# Designing a minibinder against segregation and condensation protein B

The binder covered a mostly helical surface of bacterial segregation and condensation protein B, where aliphatic and aromatic side chains lay among charged ones, together with a methionine-bearing stretch nearer the C-terminus. All structures and binding effects described here were predicted by computer, and none was measured in a laboratory.

Target sequence: MERNRLRSVLESLLFVAEAPLTLRQISAVLAGVERQEILSALSDLRSEYESQDRGFRLTEVAGGYQLRTARENAEWIRSLHRAKPVRMSRATLETLAIIAYKQPITRPEIEAIRGVDVDGVLSTLLERRLVRAVARKDVPGRPFLYGTTPEFLEMFNLKDLSHLPTLKEMEEMTLPPEVADQASPPVEEKE

Starting binder: MTKDEALDSFLDNFDLQDQLYIFIVEFAFPGPNEKFFKVLEKYFKEKGLLEKYEKNFKDFKKFLQ

Structure prediction before any mutation:
Amino acid sequence: MERNRLRSVLESLLFVAEAPLTLRQISAVLAGVERQEILSALSDLRSEYESQDRGFRLTEVAGGYQLRTARENAEWIRSLHRAKPVRMSRATLETLAIIAYKQPITRPEIEAIRGVDVDGVLSTLLERRLVRAVARKDVPGRPFLYGTTPEFLEMFNLKDLSHLPTLKEMEEMTLPPEVADQASPPVEEKE
Amino acid sequence: MTKDEALDSFLDNFDLQDQLYIFIVEFAFPGPNEKFFKVLEKYFKEKGLLEKYEKNFKDFKKFLQ
Repeated sequence: MERNRLRSVLESLLFVAEAPLTLRQISAVLAGVERQEILSALSDLRSEYESQDRGFRLTEVAGGYQLRTARENAEWIRSLHRAKPVRMSRATLETLAIIAYKQPITRPEIEAIRGVDVDGVLSTLLERRLVRAVARKDVPGRPFLYGTTPEFLEMFNLKDLSHLPTLKEMEEMTLPPEVADQASPPVEEKE
Repeated sequence: MTKDEALDSFLDNFDLQDQLYIFIVEFAFPGPNEKFFKVLEKYFKEKGLLEKYEKNFKDFKKFLQ
């Protein structure tokens, strides 16, 4: 397929998609186009959007590719839609962060970290499909273990869970550059 | 409690994506302090959003004084 034609098709697919498109999904639609050609065209599109300061960007999120509006334009976009943005309470955001970092985790374990009942906030996170039950813990009672969803990655614009900052990475940000040596591999702590 | 209310007010003016990140940083550096602001300002500078949120940071720092 000619490069200009391929780029045009990719833009159309990305524009109509309601969720990030994986490379596998794109390849399935574009039978006979090499994976390398698709990746090259996506890279060209991404660079073009960024270099021209366009109104949208091509982002890699939740294991796929998605068009997003430029974040710098958010105030104007909100003015177009008079509806108030969806908000999450601090309690809901705290619970979501705990699940994201400690998953898989049970409700009692979340409550132990937070020091309060989480029934309401956990119900909210489940309704919004930001978390889900991923297994049952092999202990008496077999309580559900919770984890984040692809919708979580999409909502928070994360390529994958490894793009969540670690404590080590955040501590390195507070050091002068000359004392910030090569970091050890990221480690998730807090059992 | 005033501290929690101040943090809630600070968060009100950020997009939901950024609210999660701010909350993660607050976990690492409890209580808004020099490290909290250093990490957040670096993050938003790298994202090209520091000017967008300049008022949010100014207002929050002013409250904490």

The binder was 65 residues long, and every residue mentioned with a higher number belongs to the target. At the start, the binder's second helix lay across target Leu93, Ala97, Tyr101, Phe152 and Phe156. The following loop and third helix met the region around Met170, while the first helix faced Arg87 and Arg90. Each candidate was made from, and compared with, the best design so far, called the template.

## 1. Phe23Leu and Glu26Lys

In the binder's second helix, Phe23 rested against target Arg90, Leu93 and Glu94, while Glu26 formed a salt bridge with Arg90 but sat near the like-charged Glu94. The predicted interaction with the target benefited greatly from these edits, and the candidate became the template.

Leu23 kept Leu93 and Glu94, and Lys26 paired with Glu94. Binder Asp4 also gained a backbone hydrogen bond to Arg90. Turning a repulsion into an attraction plausibly helped, as might the smaller side chain at 23, but neither edit was tested alone.

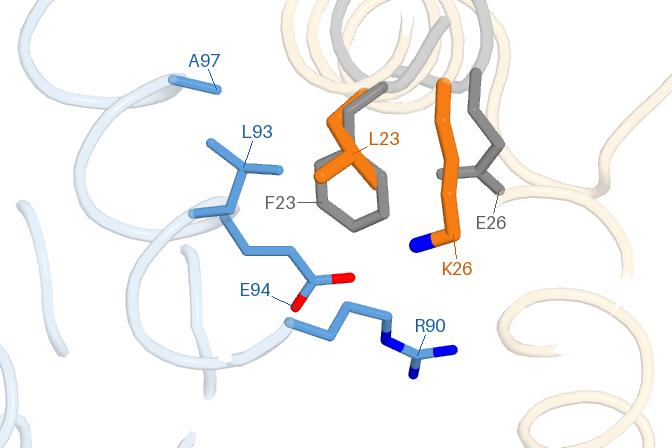
Phe23Leu and Glu26Lys, with old side chains in gray, new ones in orange, and target Arg90, Leu93, Glu94 and Ala97 in blue. Dashes in these pictures mark polar contacts in a single prediction; the description keeps to bonds found in a majority of the models.

## 2. Leu20Ile

Binder Leu20, in the second helix, nestled against target Ala97, Phe152 and Phe156. Leu20Ile probably impaired binding, according to the prediction, and was dropped.

Ile20 touched Leu96, Ala97 and Phe156 but missed Phe152, and binder Leu11 left Arg90. Isoleucine branches closer to the backbone than leucine, so it likely filled this pocket less well.

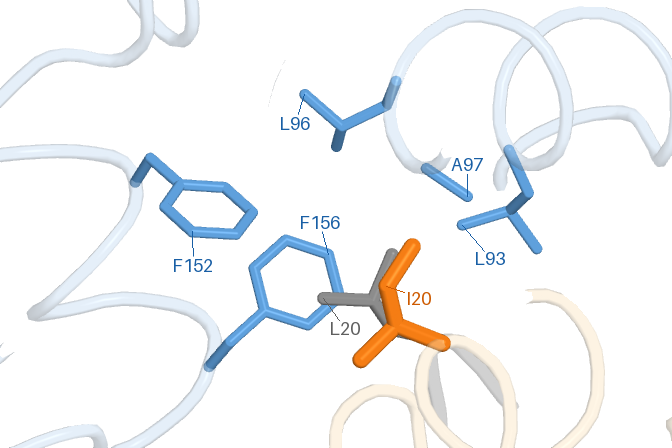
Leu20Ile among target Leu93, Leu96, Ala97, Phe152 and Phe156.

## 3. Phe27Thr

Late in the second helix, binder Phe27 contacted target Ile98, Tyr101, Lys102 and Ile113. Predicted affinity after Phe27Thr stood above that of the template, so the edit was carried forward.

Thr27 itself touched only Tyr101, but its neighbours gained: Ile24 met Pro165, Ala28 met Tyr101, and Phe29 met Leu167. Removing the ring may have let this end of the helix settle closer.

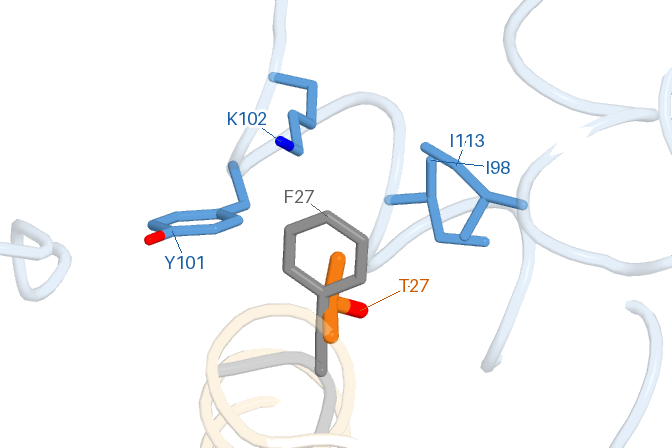
Phe27Thr beside target Ile98, Tyr101, Lys102 and Ile113.

## 4. Leu23Trp and Val39Tyr

Binder Leu23 lay on target Leu93 and Glu94, and Val39, in the third helix, on Met170 and Met173. Upon these edits, the modelled complex formed far less readily, and the template stayed.

Trp23 additionally reached Arg90 and Tyr39 reached Thr174. However, the binder shifted, breaking the Lys26 salt bridge to Glu94 and pulling Leu16 off Met155 and Phe156. The added bulk seemed to displace useful contacts.

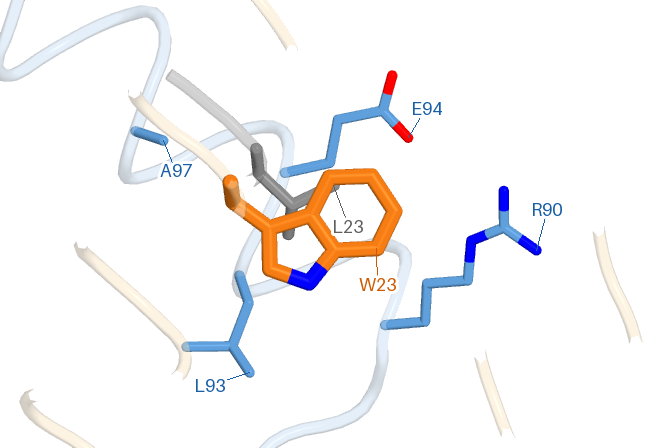
Leu23Trp with target Arg90, Leu93, Glu94 and Ala97.

## 5. Phe29Ser

Phe29, in the loop after the binder's second helix, leaned on target Leu167, Met170 and Glu171. The computed interaction between the target and the Phe29Ser variant suffered, and the edit was discarded.

Ser29 made no lasting contact. The binder moved, with Lys35 and Lys38 leaving Thr174 and Val39 leaving Met170. The ring probably anchored this region in a way that a small polar side chain could not.

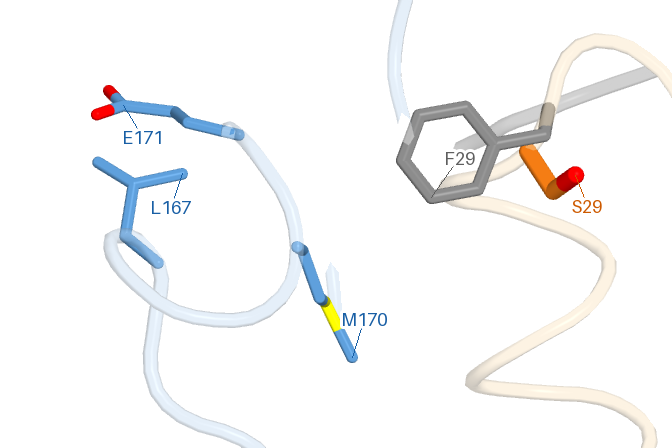
Phe29Ser opposite target Leu167, Met170 and Glu171.

## 6. Asp12Leu and Phe29Ser

Binder Asp12, in the first helix, formed a salt bridge with target Arg87, while Phe29 covered Leu167, Met170 and Glu171. Together these edits were predicted to impair binding severely, and neither was kept.

Neither new side chain held on to the target, and in the shifted complex Thr27 and Ala28 lost Tyr101. The setback exceeded that of Phe29Ser alone, suggesting that releasing Arg87 added a cost once the loop had lost its grip.

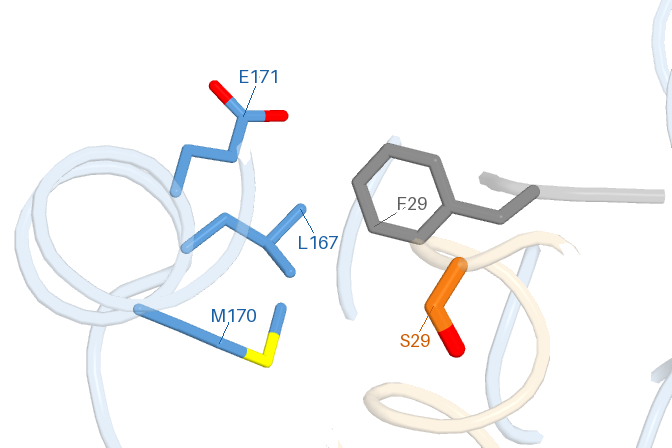
The Phe29Ser edit of this pair, near target Leu167, Met170 and Glu171.

## 7. Leu16Val and Leu20Ile

Early in the second helix, binder Leu16 touched target Leu93, Met155 and Phe156, and Leu20 touched Leu96, Ala97, Phe152 and Phe156. Expected affinity after the edits stood far below that of the template, which was retained.

Val16 kept only Phe156, Ile20 again missed Phe152, and the binder slid, taking Phe29 off Leu167 and Glu171. Shortening position 16 apparently compounded the poorer fit at 20. Both replacements are also beta-branched, which helices tend to disfavor.

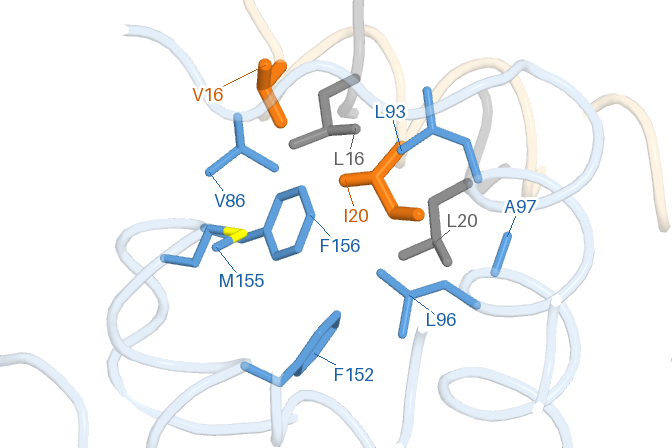
Leu16Val and Leu20Ile amid target Leu93, Leu96, Ala97, Phe152, Met155 and Phe156.

## 8. Leu7Phe and Phe63Tyr

Binder Leu7, in the first helix, rested on target Arg90, whereas Phe63, in the fourth, had no regular partner on the target. Upon these edits, the complex was predicted to form about as readily, and the template remained.

Phe7 only grazed Arg90, and Tyr63 stayed out of the interface. Neither position appeared to contribute much.

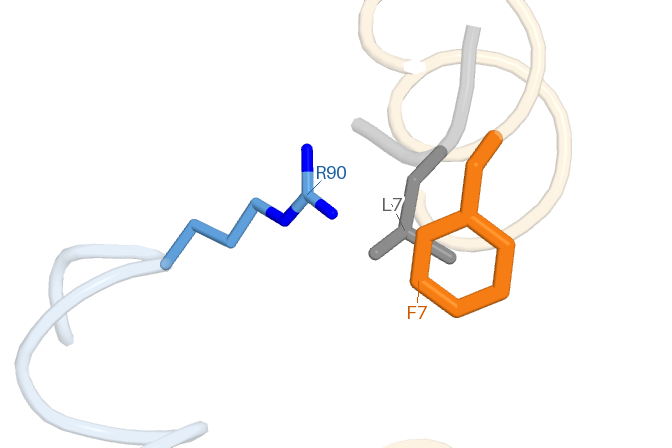
Leu7Phe next to target Arg90.

## 9. Gln19Tyr and Ala28Trp

In the second helix, binder Gln19 lay against target Leu93, and Ala28 against Tyr101 and Met170. The predicted interaction with this variant suffered badly, and the candidate was set aside.

The binder could not be placed reliably, so no new contacts could be trusted. Tryptophan may have overfilled the space occupied by alanine, although Gln19Tyr could also have been responsible.

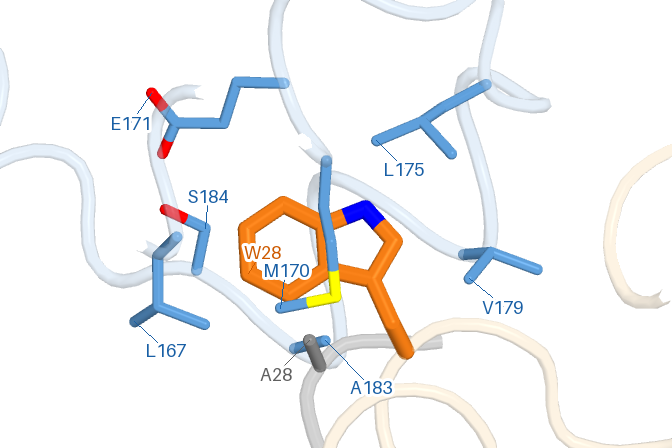
Ala28Trp with target residues including Leu167, Met170, Glu171 and Leu175.

## 10. Asp12Tyr

This edit replaced the binder aspartate that paired with target Arg87. Asp12Tyr probably made no real difference to modelled binding and was not adopted.

Tyr12 lay against Arg87 and made a backbone hydrogen bond to it. These contacts may have compensated for the salt bridge, whereas leucine in candidate 6 had offered no substitute.

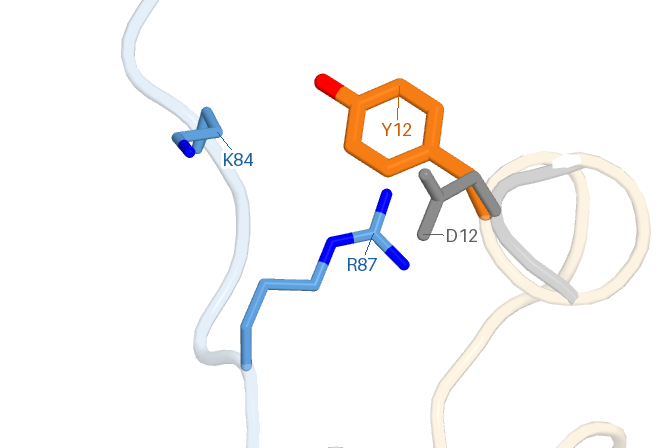
Asp12Tyr near target Lys84 and Arg87.

## 11. Val25Glu and Lys42Leu

Binder Val25, in the second helix, touched target Met170, and Lys42, in the third, touched Met173. Computed affinity after these edits stood far below that of the template, so both were dropped.

No dependable arrangement of the complex emerged. Placing a carboxylate against Met170, in an acidic stretch of the target, was a plausible cause, but its effect was not separated from that of Lys42Leu.

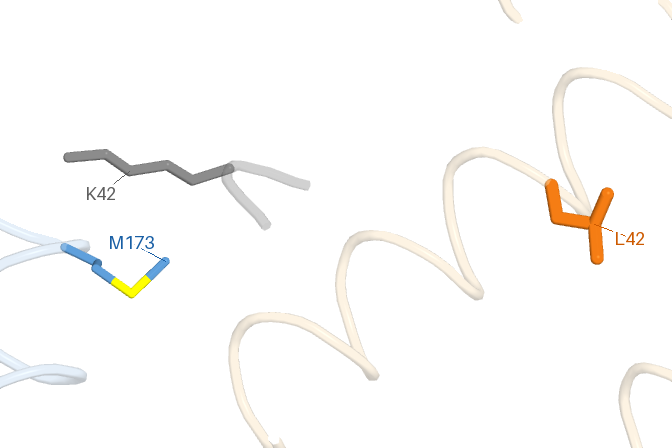
Lys42Leu beside target Met173, with the variant laid onto the template's pose.

## 12. Leu23Trp

Binder Leu23, which contacted target Leu93 and Glu94, was now changed alone. Upon Leu23Trp, the predicted complex formed far less readily, and leucine stayed.

Trp23 again added Arg90 and the binder again moved, this time separating Ala28 from Tyr101 and Phe29 from Leu167 and Glu171. Tryptophan was therefore sufficient for a large setback without Val39Tyr, probably because this site had too little room.

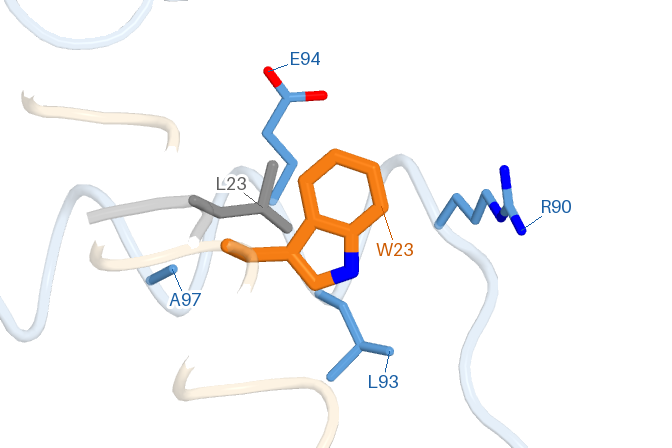
Leu23Trp facing target Arg90, Leu93, Glu94 and Ala97.

## 13. Leu20Trp

Binder Leu20 occupied the pocket lined by target Leu96, Ala97, Phe152 and Phe156. The modelled interaction between the target and the Leu20Trp variant suffered, leaving the template unchanged.

Trp20 kept those partners, added Leu93, Ala100 and Leu164, and hydrogen-bonded to the Leu93 backbone. Yet the binder was displaced: Gln19 lost Leu93, Ile24 lost Ala97, and Lys26 lost Glu94. Richer packing at one position apparently cost more along the rest of the helix.

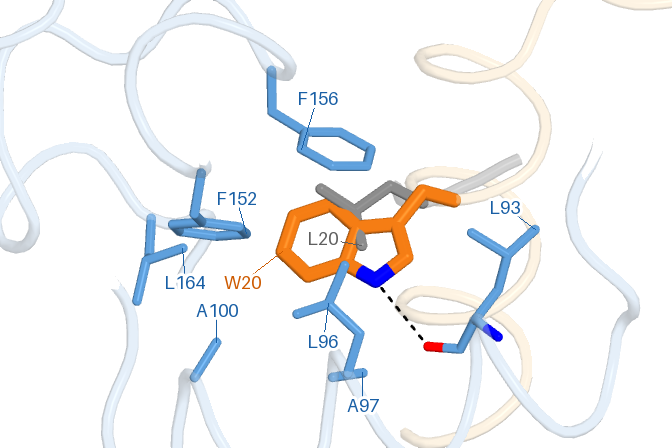
Leu20Trp among target Leu93, Leu96, Ala97, Ala100, Phe152, Phe156 and Leu164.

## 14. Phe29Met

The ring of binder Phe29 spanned target Leu167, Met170 and Glu171. Phe29Met was expected to impair binding and was not kept.

Met29 reached only Met170, and binder Lys38 lost Thr174. Taken with the serine result, this suggested that the site needed the breadth of a ring as well as hydrophobicity.

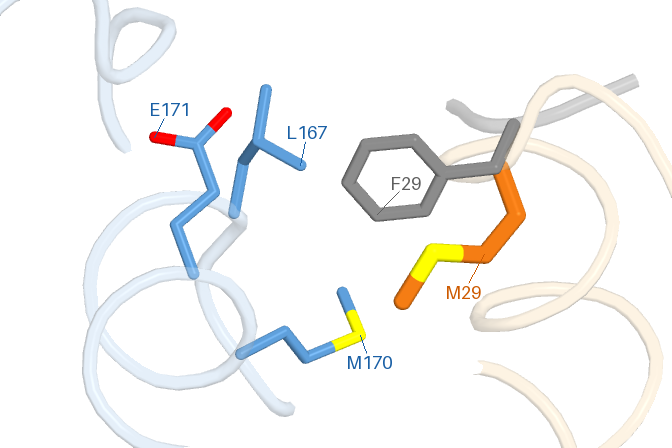
Phe29Met alongside target Leu167, Met170 and Glu171.

## 15. Asp12Gln and Gln19Phe

Binder Asp12 paired with target Arg87, and Gln19 rested on Leu93. Predicted affinity after the edits stood far below that of the template, and the candidate went no further.

The binder's position was too uncertain to explain the result. Candidate 9 had also carried an aromatic residue at 19, which cast suspicion on that change, though neither candidate isolated it.

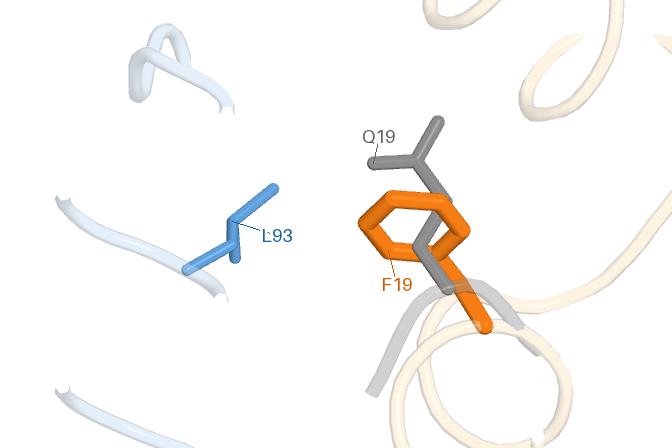
Gln19Phe next to target Leu93.

## 16. Asp4Glu and Lys42His

Binder Asp4, in the first helix, lay against target Arg90 and formed a salt bridge with it, while Lys42 touched Met173. Upon these edits, the complex was predicted to form more readily, and the candidate became the template.

Glu4 only brushed Arg90, and His42 still rested on Met173. In this design, binder Asp8 supplied a salt bridge to Arg90. The contacts did not clearly explain the gain, and neither edit could be credited alone.

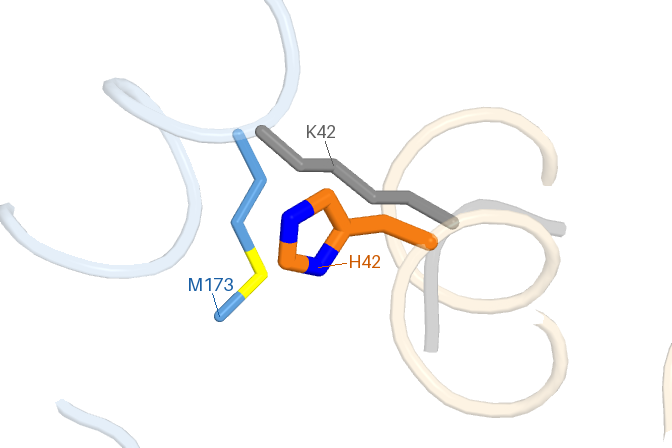
Lys42His beside target Met173.

## What this target wants from a binder

The best design overall was candidate 16: MTKEEALDSFLDNFDLQDQLYILIVKTAFPGPNEKFFKVLEHYFKEKGLLEKYEKNFKDFKKFLQ

It carried Asp4Glu, Phe23Leu, Glu26Lys, Phe27Thr and Lys42His. It was predicted to bind far better than the starting design, with a confidently modelled interface.

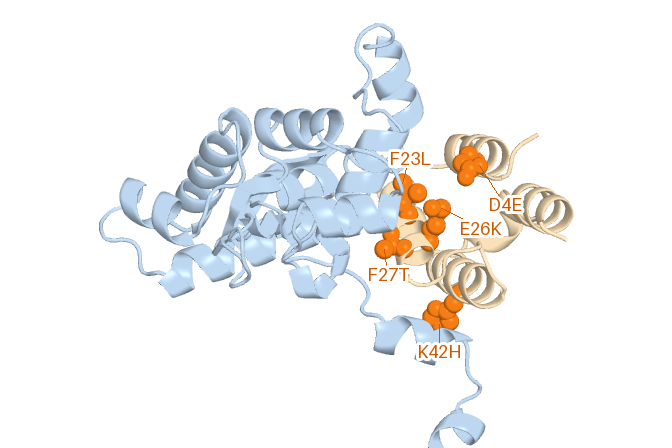
The final complex, with the target in pale blue, the binder in pale orange, and side chains that differ from the start as orange spheres.

The predictions favored a second helix with closely fitting, medium-sized hydrophobic residues: Leu16 against target Met155 and Phe156, Leu20 reaching Phe152, and Leu23 on Leu93. Further along, they favored a small residue such as threonine at 27, facing Tyr101, and an aromatic ring at loop position 29, over Leu167, Met170 and Glu171. The best design also had a positive charge at 26 opposite Glu94, and kept Gln19 and the small nonpolar Val25, Ala28 and Val39, although these positions were only edited in pairs. The first helix tolerated some change, provided perhaps that position 12 stayed in touch with Arg87.

The predictions disfavored tryptophan at 20 or 23, beta-branched replacements for the leucines at 16 and 20, and loss of the ring at 29. Less certainly, they argued against aromatics at 19 or 28 and an acid at 25. Overall, they preferred side chains that let the whole helix sit in place over bulkier ones that gained contacts at their neighbours' expense.